# Reading a minibinder's interface with a DUF3052 protein

The starting design is a 70-residue helical minibinder that lies against a DUF3052 domain-containing protein from Actinomycetes.

Target sequence: MTDTDARARKLQLKPGSTLWIWPVGTATEHLAVSGFEGTDIDEADVAIIFAANQAEVDEVLAEHGDALAKTRVVWIVYAKGNKTDMNRDTLWVQLAEHGFKAVSQVSYSTTLSALRVRLLKDSERAPA

Starting binder sequence: QNFTAEELLALFRANEGKALSAAQRFNLMSALEQNAVDFTLAERRELRVEFKKVAPEFSDEDLAAEEEPQ

Here is the predicted structure of the unmutated complex.
């Protein structure tokens, strides 16, 4: 298995999975996976969001949150090493404000982390 | 690899019945997903069973990995 194939499996891409990639126009070499067709968010099996900062996370969830809530697997990819205004801890809180939960995190690349997110379940909206 | 399947199984079993925080359960899920590509199907199935005992809010859909490890 190549590193590209291993990354696709880690991101839960299956043969024939379709992708929605945000922002529009993100270069495919930046994506670091190949062999998957892009499609509209309403038809995508996996969504991959390349967020540069907190404002972009707010933007994508405000604009596409309803569709992302229905997407099988959603990743927010962000820079490691606290080089932006985001990290896992800030994203944890920020996602909850949008009704989303951080489920897990994997390494996307040497410089990027991928945070798996989904809509909070009714049972999870109650205080812990 | 940070964890073998055996090490993760031991970790999940050691935490069964404990009142883990949401952040602790997130960290366990992350360890599972980060390392699962290197595990056999049988190992992943056993790990999922043991993980759900410590983090029952995670559904089978949250844990979905249908492909064999390589």
């Amino acid at each position: 298995m190549t590193d590209t194939d291993a990354r696709a499996r880690k991101l839960q891409l299956k043969p024939g999975s379709t992708l929605w990639i945000w922002p529009v126009g993100t270069a495919t070499e930046h994506l670091a996976v190949s062999g998957f067709e892009g499609t509209d968010i309403d038809e995508a099996d996996v969504a991959i969001i390349f967020a540069a900062n907190q404002a972009e996370v707010d933007e994508v969830l405000a604009e596409h949150g309803d569709a992302l809530a229905k997407t099988r697997v959603v990743w927010i990819v962000y820079a490691k090493g606290n080089k932006t205004d985001m990290n896992r801890d800030t994203l944890w809180v920020q996602l909850a404000e949008h009704g989303f939960k951080a489920v897990s995190q994997v390494s996307y690349s040497t410089t990027l982390s991928a945070l798996r997110v989904r809509l909070l379940k009714d049972s999870e909206r109650a205080p812990a | 690899q940070n964890f073998t399947a055996e090490e993760l199984l031991a970790l999940f079993r050691a935490n069964e019945g404990k009142a883990l925080s949401a952040a602790q359960r997130f960290n366990l899920m992350s360890a599972l997903e980060q390392n699962a590509v290197d595990f056999t199907l049988a190992e992943r199935r056993e790990l999922r069973v043991e993980f759900k005992k410590v983090a029952p809010e995670f559904s089978d859909e949250d844990l979905a990995a249908e492909e064999e490890p390589q």

All structures and binding effects here are computed rather than measured.

Helix 2 of the binder supplies most of the interface. Its Phe26 sits among target Arg88, Trp92, Ala102, Val103, Ser104, Gln105 and Leu115, where a helix meets the strands. Binder Ser30, Glu33 and Gln34 form hydrogen bonds along one strand, while a loop and helix 4 bring acidic side chains toward a basic patch of the target.

Each step makes substitutions in the parent sequence, meaning the best binder so far.

## The central pocket and its surroundings

Step 1 combines Phe26Leu, Glu57Tyr and Glu66Leu. Phe26 fills the pocket just described, Glu57 forms a salt bridge with target Lys101 and a backbone hydrogen bond to target Lys121, and Glu66 has no regular partner. Following these substitutions, the complex is predicted to be less stable, and the parent stays. The variant cannot be placed reliably on the target. Leucine may underfill the pocket, although the loss of the charge at 57 could also matter.

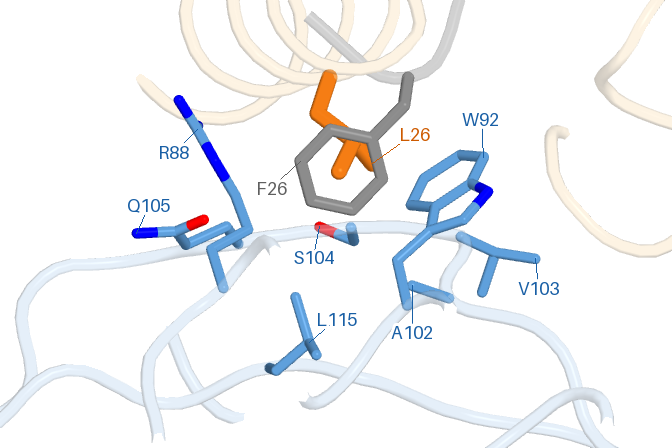
Phe26Leu among target residues including Arg88, Trp92 and Leu115, with the old side chain gray, the new one orange and the target's residues blue. In every panel, a dashed line is a polar contact in that particular model; the text goes by what most predictions agree on, which may be fewer bonds.

Step 2 makes Phe58Tyr, at a loop residue resting against target Val103. In predicted binding against the parent, the advantage goes to the variant, and Tyr58 is carried forward. The ring still meets target Val103 and now hydrogen-bonds to its backbone, while binder Met29 loses contact with that valine. The added hydroxyl probably helps by anchoring a ring that already fits.

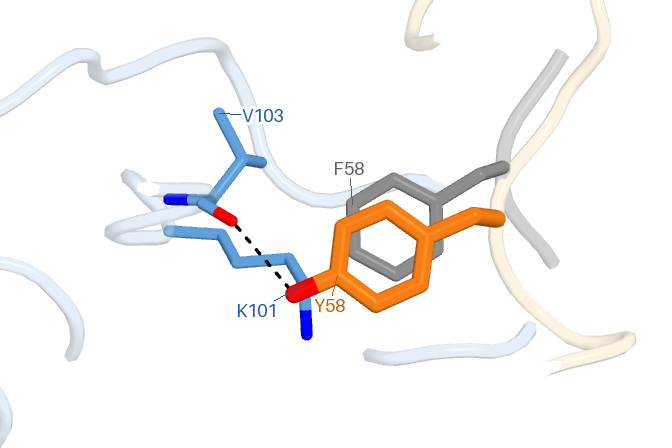
Phe58Tyr beside target Lys101 and Val103.

## The strand and the binder's C-terminal end

Step 3 brings together Ser30Tyr, Ala65Gln and Glu68Met. Ser30 lies against target Gln105 and hydrogen-bonds to its backbone, whereas the other two make no lasting contact. Relative to the parent, this set is predicted to strongly disfavor complex formation, and it is dropped. No dependable bound arrangement emerges. Tyrosine may be too large for a place where serine approaches the strand closely.

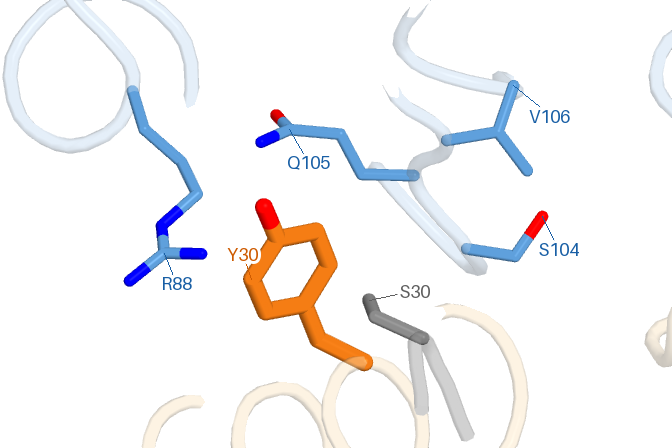
Ser30Tyr with target Arg88, Ser104, Gln105 and Val106.

Step 4 takes Glu68Met alone, at a tail position without a steady partner. Following this substitution, the modelled complex is about equally stable, so the parent is kept. Methionine finds no partner either. This suggests that the loss in step 3 comes from position 30 or 65.

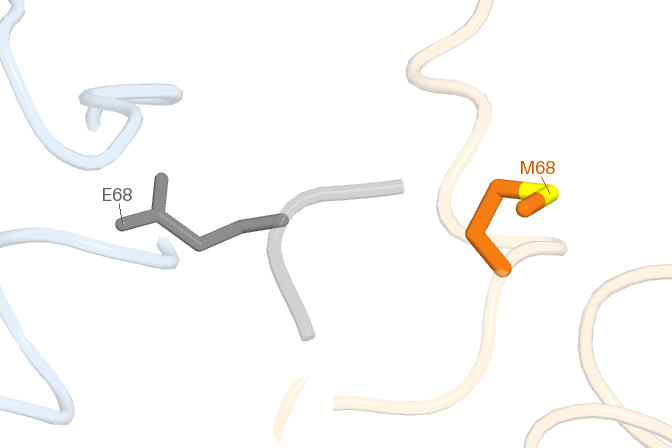
Glu68Met, with the old binder laid onto the new pose and no target residue near enough to draw.

Step 5 introduces Glu57Arg, Asp62Glu and Glu68Asp. In this parent, only Asp62 of the three is consistently engaged, through salt bridges to target Arg118 and Lys121 and a backbone hydrogen bond to target Arg116. Comparing computed binding, the parent holds a large advantage and stays. The variant's position is uncertain. Glutamate's extra methylene may misplace the charge at 62, and arginine at 57 may be repelled by the basic patch.

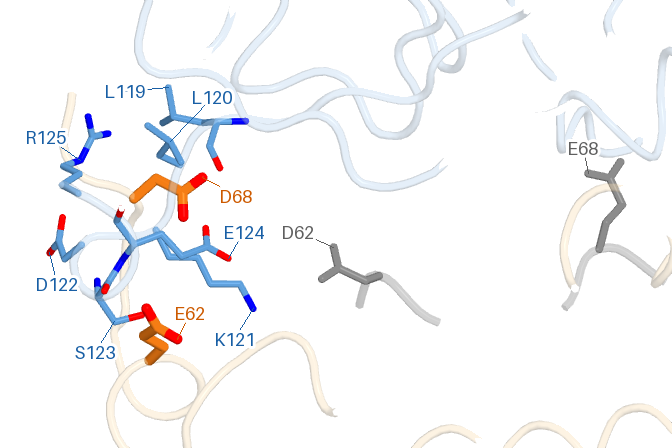
Glu68Asp and Asp62Glu with target residues Leu119 through Arg125, the variant laid onto the earlier design's pose.

## Helix 2 and its flanks

Step 6 pairs Ala23Met with Ala65Phe. Ala23 only grazes target Trp92, and Ala65 has no stable contact. Relative to the parent, the pair is predicted to favor complex formation, and both join the parent sequence. Met23 lies against target Arg88 and Trp92, Phe65 reaches target Gln12, and binder Glu33 gains contact with target Val106. The larger side chains probably bury more surface, though their shares cannot be separated.

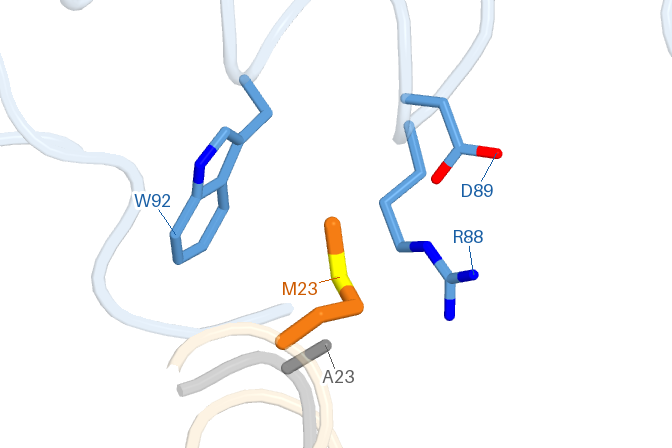
Ala23Met near target Arg88, Asp89 and Trp92.

Step 7 makes Phe26Tyr and Glu33Val. Phe26 occupies the pocket, while Glu33 hydrogen-bonds to target Ser104, touches target Val106 and forms a salt bridge with target Arg116. Following these substitutions, the complex is expected to be far less stable, and neither is kept. Tyr26 retains most pocket contacts, but both it and binder Ser30 stop packing against target Gln105. Val33 keeps only the contact with target Val106. Lost polar bonds and a poorly accommodated hydroxyl are both plausible costs.

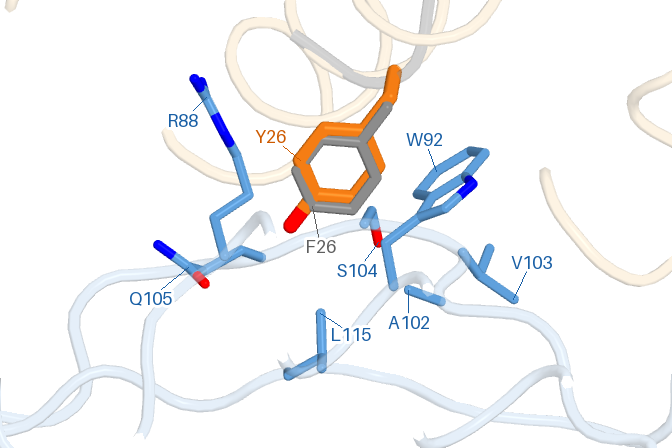
Phe26Tyr among target residues including Trp92, Val103 and Gln105.

Step 8 changes the same two residues with Phe26Met and Glu33Tyr, and adds Phe65Val at the contact with target Gln12. In modelled binding, the advantage lies with the parent by a wide margin, so it remains. Met26 misses target Gln105 and Leu115, Tyr33 merely brushes target Lys10, Gln12 and Val106, and Val65 has no steady contact. Thinner packing and the missing salt bridge probably add up.

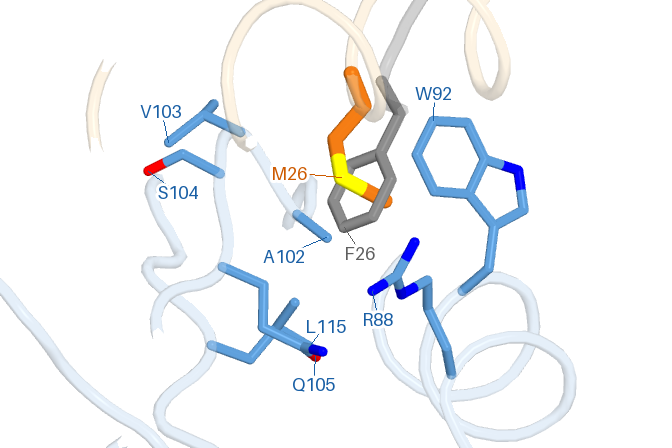
Phe26Met with target residues including Trp92, Gln105 and Leu115.

Step 9 combines Ser30Glu and Glu33His, replacing the partners of the target's Gln105 backbone and Arg116, respectively. Relative to the parent, the pair is computed to strongly disfavor complex formation and is set aside. Glu30 forms a salt bridge with target Arg88 and a hydrogen bond with target Gln105. His33 hydrogen-bonds to the target's Ser104 and Lys10 backbone and meets its Trp75 and Val106. These gains apparently cannot replace the original backbone bond and salt bridge, or binder Met23's lost contact with target Arg88.

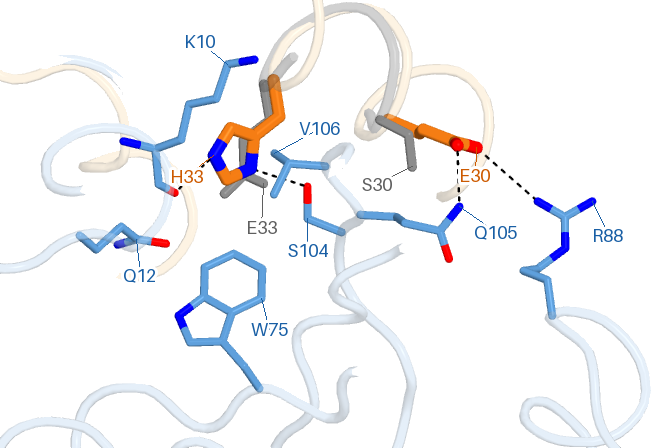
Glu33His and Ser30Glu with target residues including Lys10, Trp75, Arg88, Ser104 and Gln105.

## The rim of the interface

Step 10 makes Ala22Leu, Glu57His and Phe65Leu. Ala22 touches target Trp92, Glu57 skims target Lys121 and Glu124, and Phe65 rests on target Gln12. Following these substitutions, the predicted complex is less stable, and the parent stands. Leu22 still meets the tryptophan, but neither His57 nor Leu65 holds a contact. Losing the aromatic ring's reach at 65 is one possible cause.

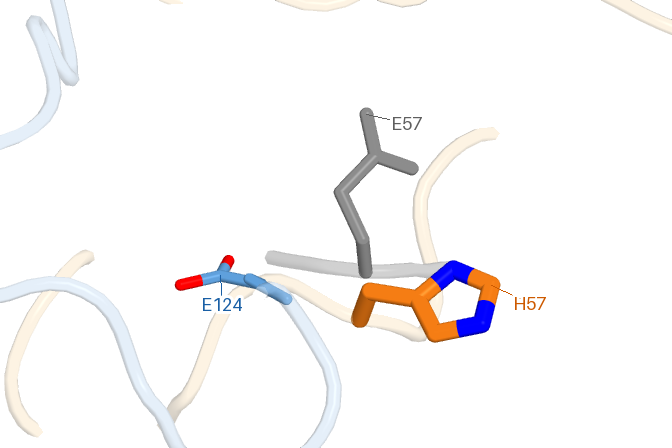
Glu57His near target Glu124.

Step 11 introduces Asn27Asp, Gln34Trp and Glu57Gln. Asn27 hydrogen-bonds to target Arg88, Gln34 bonds to the backbone of target Ser107, and Glu57 makes only glancing contacts. Between variant and parent, predicted binding favors the parent, which is retained. Asp27 forms a salt bridge with target Arg88, and Gln57 stays marginal. Trp34 lies against target Lys10, Val106 and Ser107, with a backbone hydrogen bond to the lysine. The lost bond to the strand may outweigh these additions.

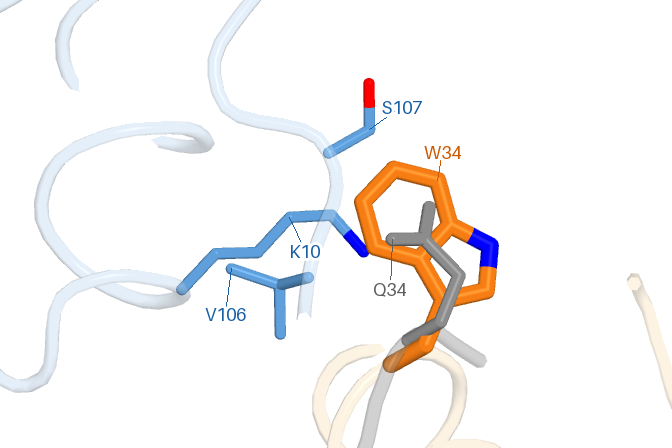
Gln34Trp beside target Lys10, Val106 and Ser107.

Step 12 pairs Gln34Phe, at that same backbone-bonding position, with Ser59Gln, where serine scarcely reaches target Lys121. Relative to the parent, the pair is expected to strongly disfavor complex formation and is not kept. Phe34 contacts target Lys10 and Val106, while binder Glu33 loses that valine. Target Lys121 gains packing from Gln59 and a salt bridge from binder Glu61. Again, an aromatic ring may be a poor trade for glutamine's hydrogen bond, though neither step isolates position 34.

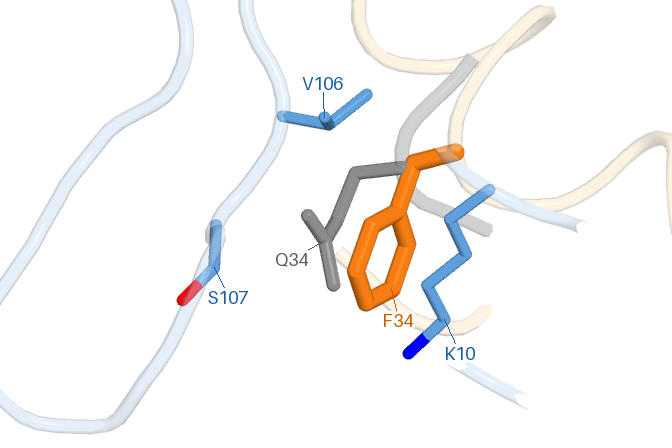
Gln34Phe beside target Lys10, Val106 and Ser107.

## The start of helix 2 and the tail

Step 13 makes Ala22Pro, where alanine touches target Trp92. Following this substitution, the computed complex is about as stable as before, and the parent is unchanged. Proline keeps the same contact. It is probably tolerated because the first turn of a helix does not need its backbone NH groups for helical bonds.

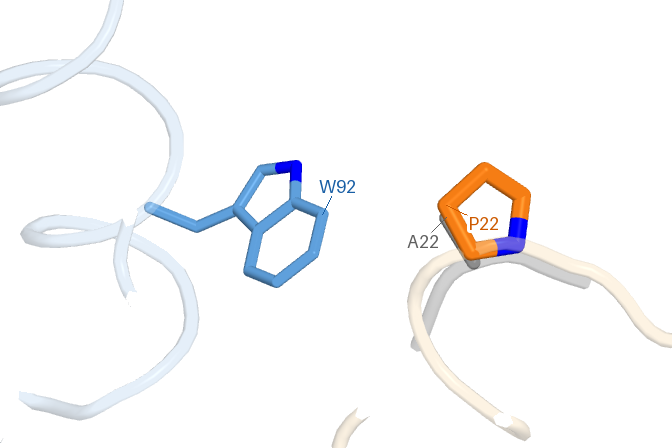
Ala22Pro next to target Trp92.

Step 14 applies Glu68Met to the current parent, in which Glu68 still lacks a partner. Variant against parent, predicted binding is roughly a tie, so the parent stays. Met68 now reaches target Gln12, but this peripheral contact seems to be worth little.

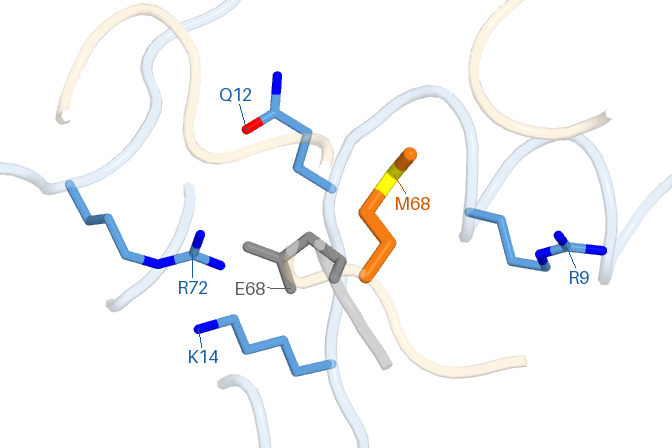
Glu68Met with target Arg9, Gln12, Lys14 and Arg72.

Step 15 combines Ala22Pro and Glu68Met, changing the alanine beside target Trp92 and the unengaged tail glutamate. Relative to the parent, the pair is predicted to leave complex formation essentially unaffected and is not adopted. Pro22 meets target Trp92, and Met68 meets target Gln12 and Lys14. The cost of ordering a flexible tail may offset the added packing.

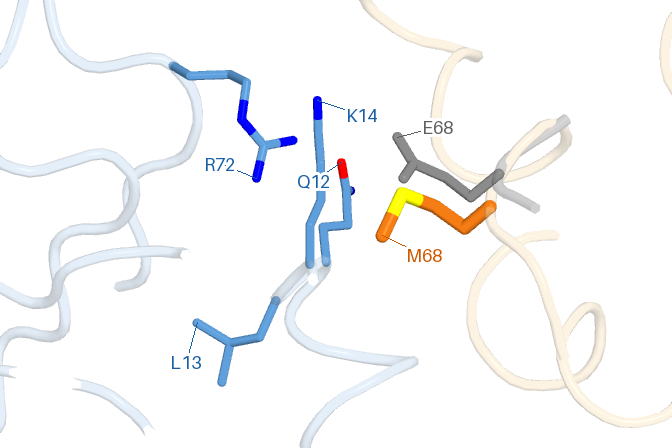
Glu68Met with target Gln12, Leu13, Lys14 and Arg72.

Step 16 makes Ala22Pro, Glu66Leu and Glu68Met. Ala22 contacts target Trp92, and neither glutamate has a regular partner. Following these substitutions, the complex is predicted to be far more stable, and all three are carried forward. Pro22 touches target Trp92 and Met68 touches target Gln12, but Leu66 makes no steady contact. Only Glu66Leu distinguishes this variant from step 15, so it makes the difference in this background, although the contacts do not explain why. It may depend on its companions, since it is never tested alone and also appears in the losing variant of step 1.

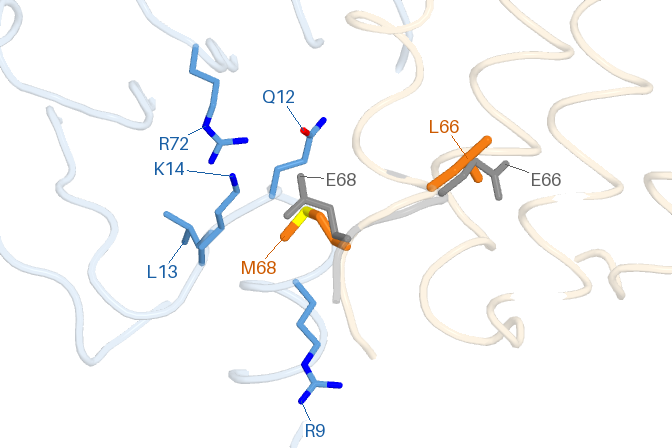
Glu68Met and Glu66Leu with target Arg9, Gln12, Leu13, Lys14 and Arg72.

## The whole interface

The best design comes from step 16 and is predicted to bind far better than the start, with a confidently modelled interface. It carries Ala22Pro, Ala23Met, Phe58Tyr, Ala65Phe, Glu66Leu and Glu68Met.

Final binder sequence: QNFTAEELLALFRANEGKALSPMQRFNLMSALEQNAVDFTLAERRELRVEFKKVAPEYSDEDLAFLEMPQ

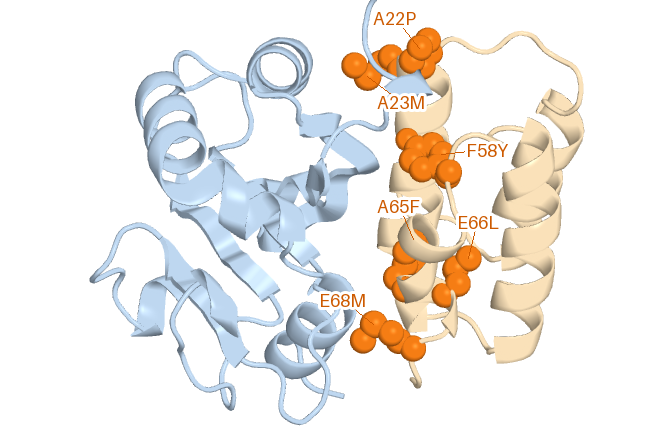
The final complex, with the target pale blue, the binder pale orange and side chains that differ from the start as orange spheres.

The predictions favor a binder with phenylalanine at 26 in the central pocket, supported by well-placed polar groups. These are a small serine at 30 and a glutamine at 34 bonding to the strand backbone, glutamate at 33 pairing with target Arg116, and aspartate at 62 pairing with target Arg118 and Lys121. The evidence for each comes from combined substitutions, whereas tyrosine at 58, bonding to the backbone of target Val103, is favored on its own.

Around this core, the predictions favor methionine at 23 together with phenylalanine at 65, and leucine at 66 in the company of proline at 22 and methionine at 68. They disfavor the tested combinations that replace the ring at 26, enlarge 30, remove the charge at 33, put an aromatic at 34 or lengthen 62. On this target, added packing tends to be favored only when the existing backbone hydrogen bonds and core salt bridges survive.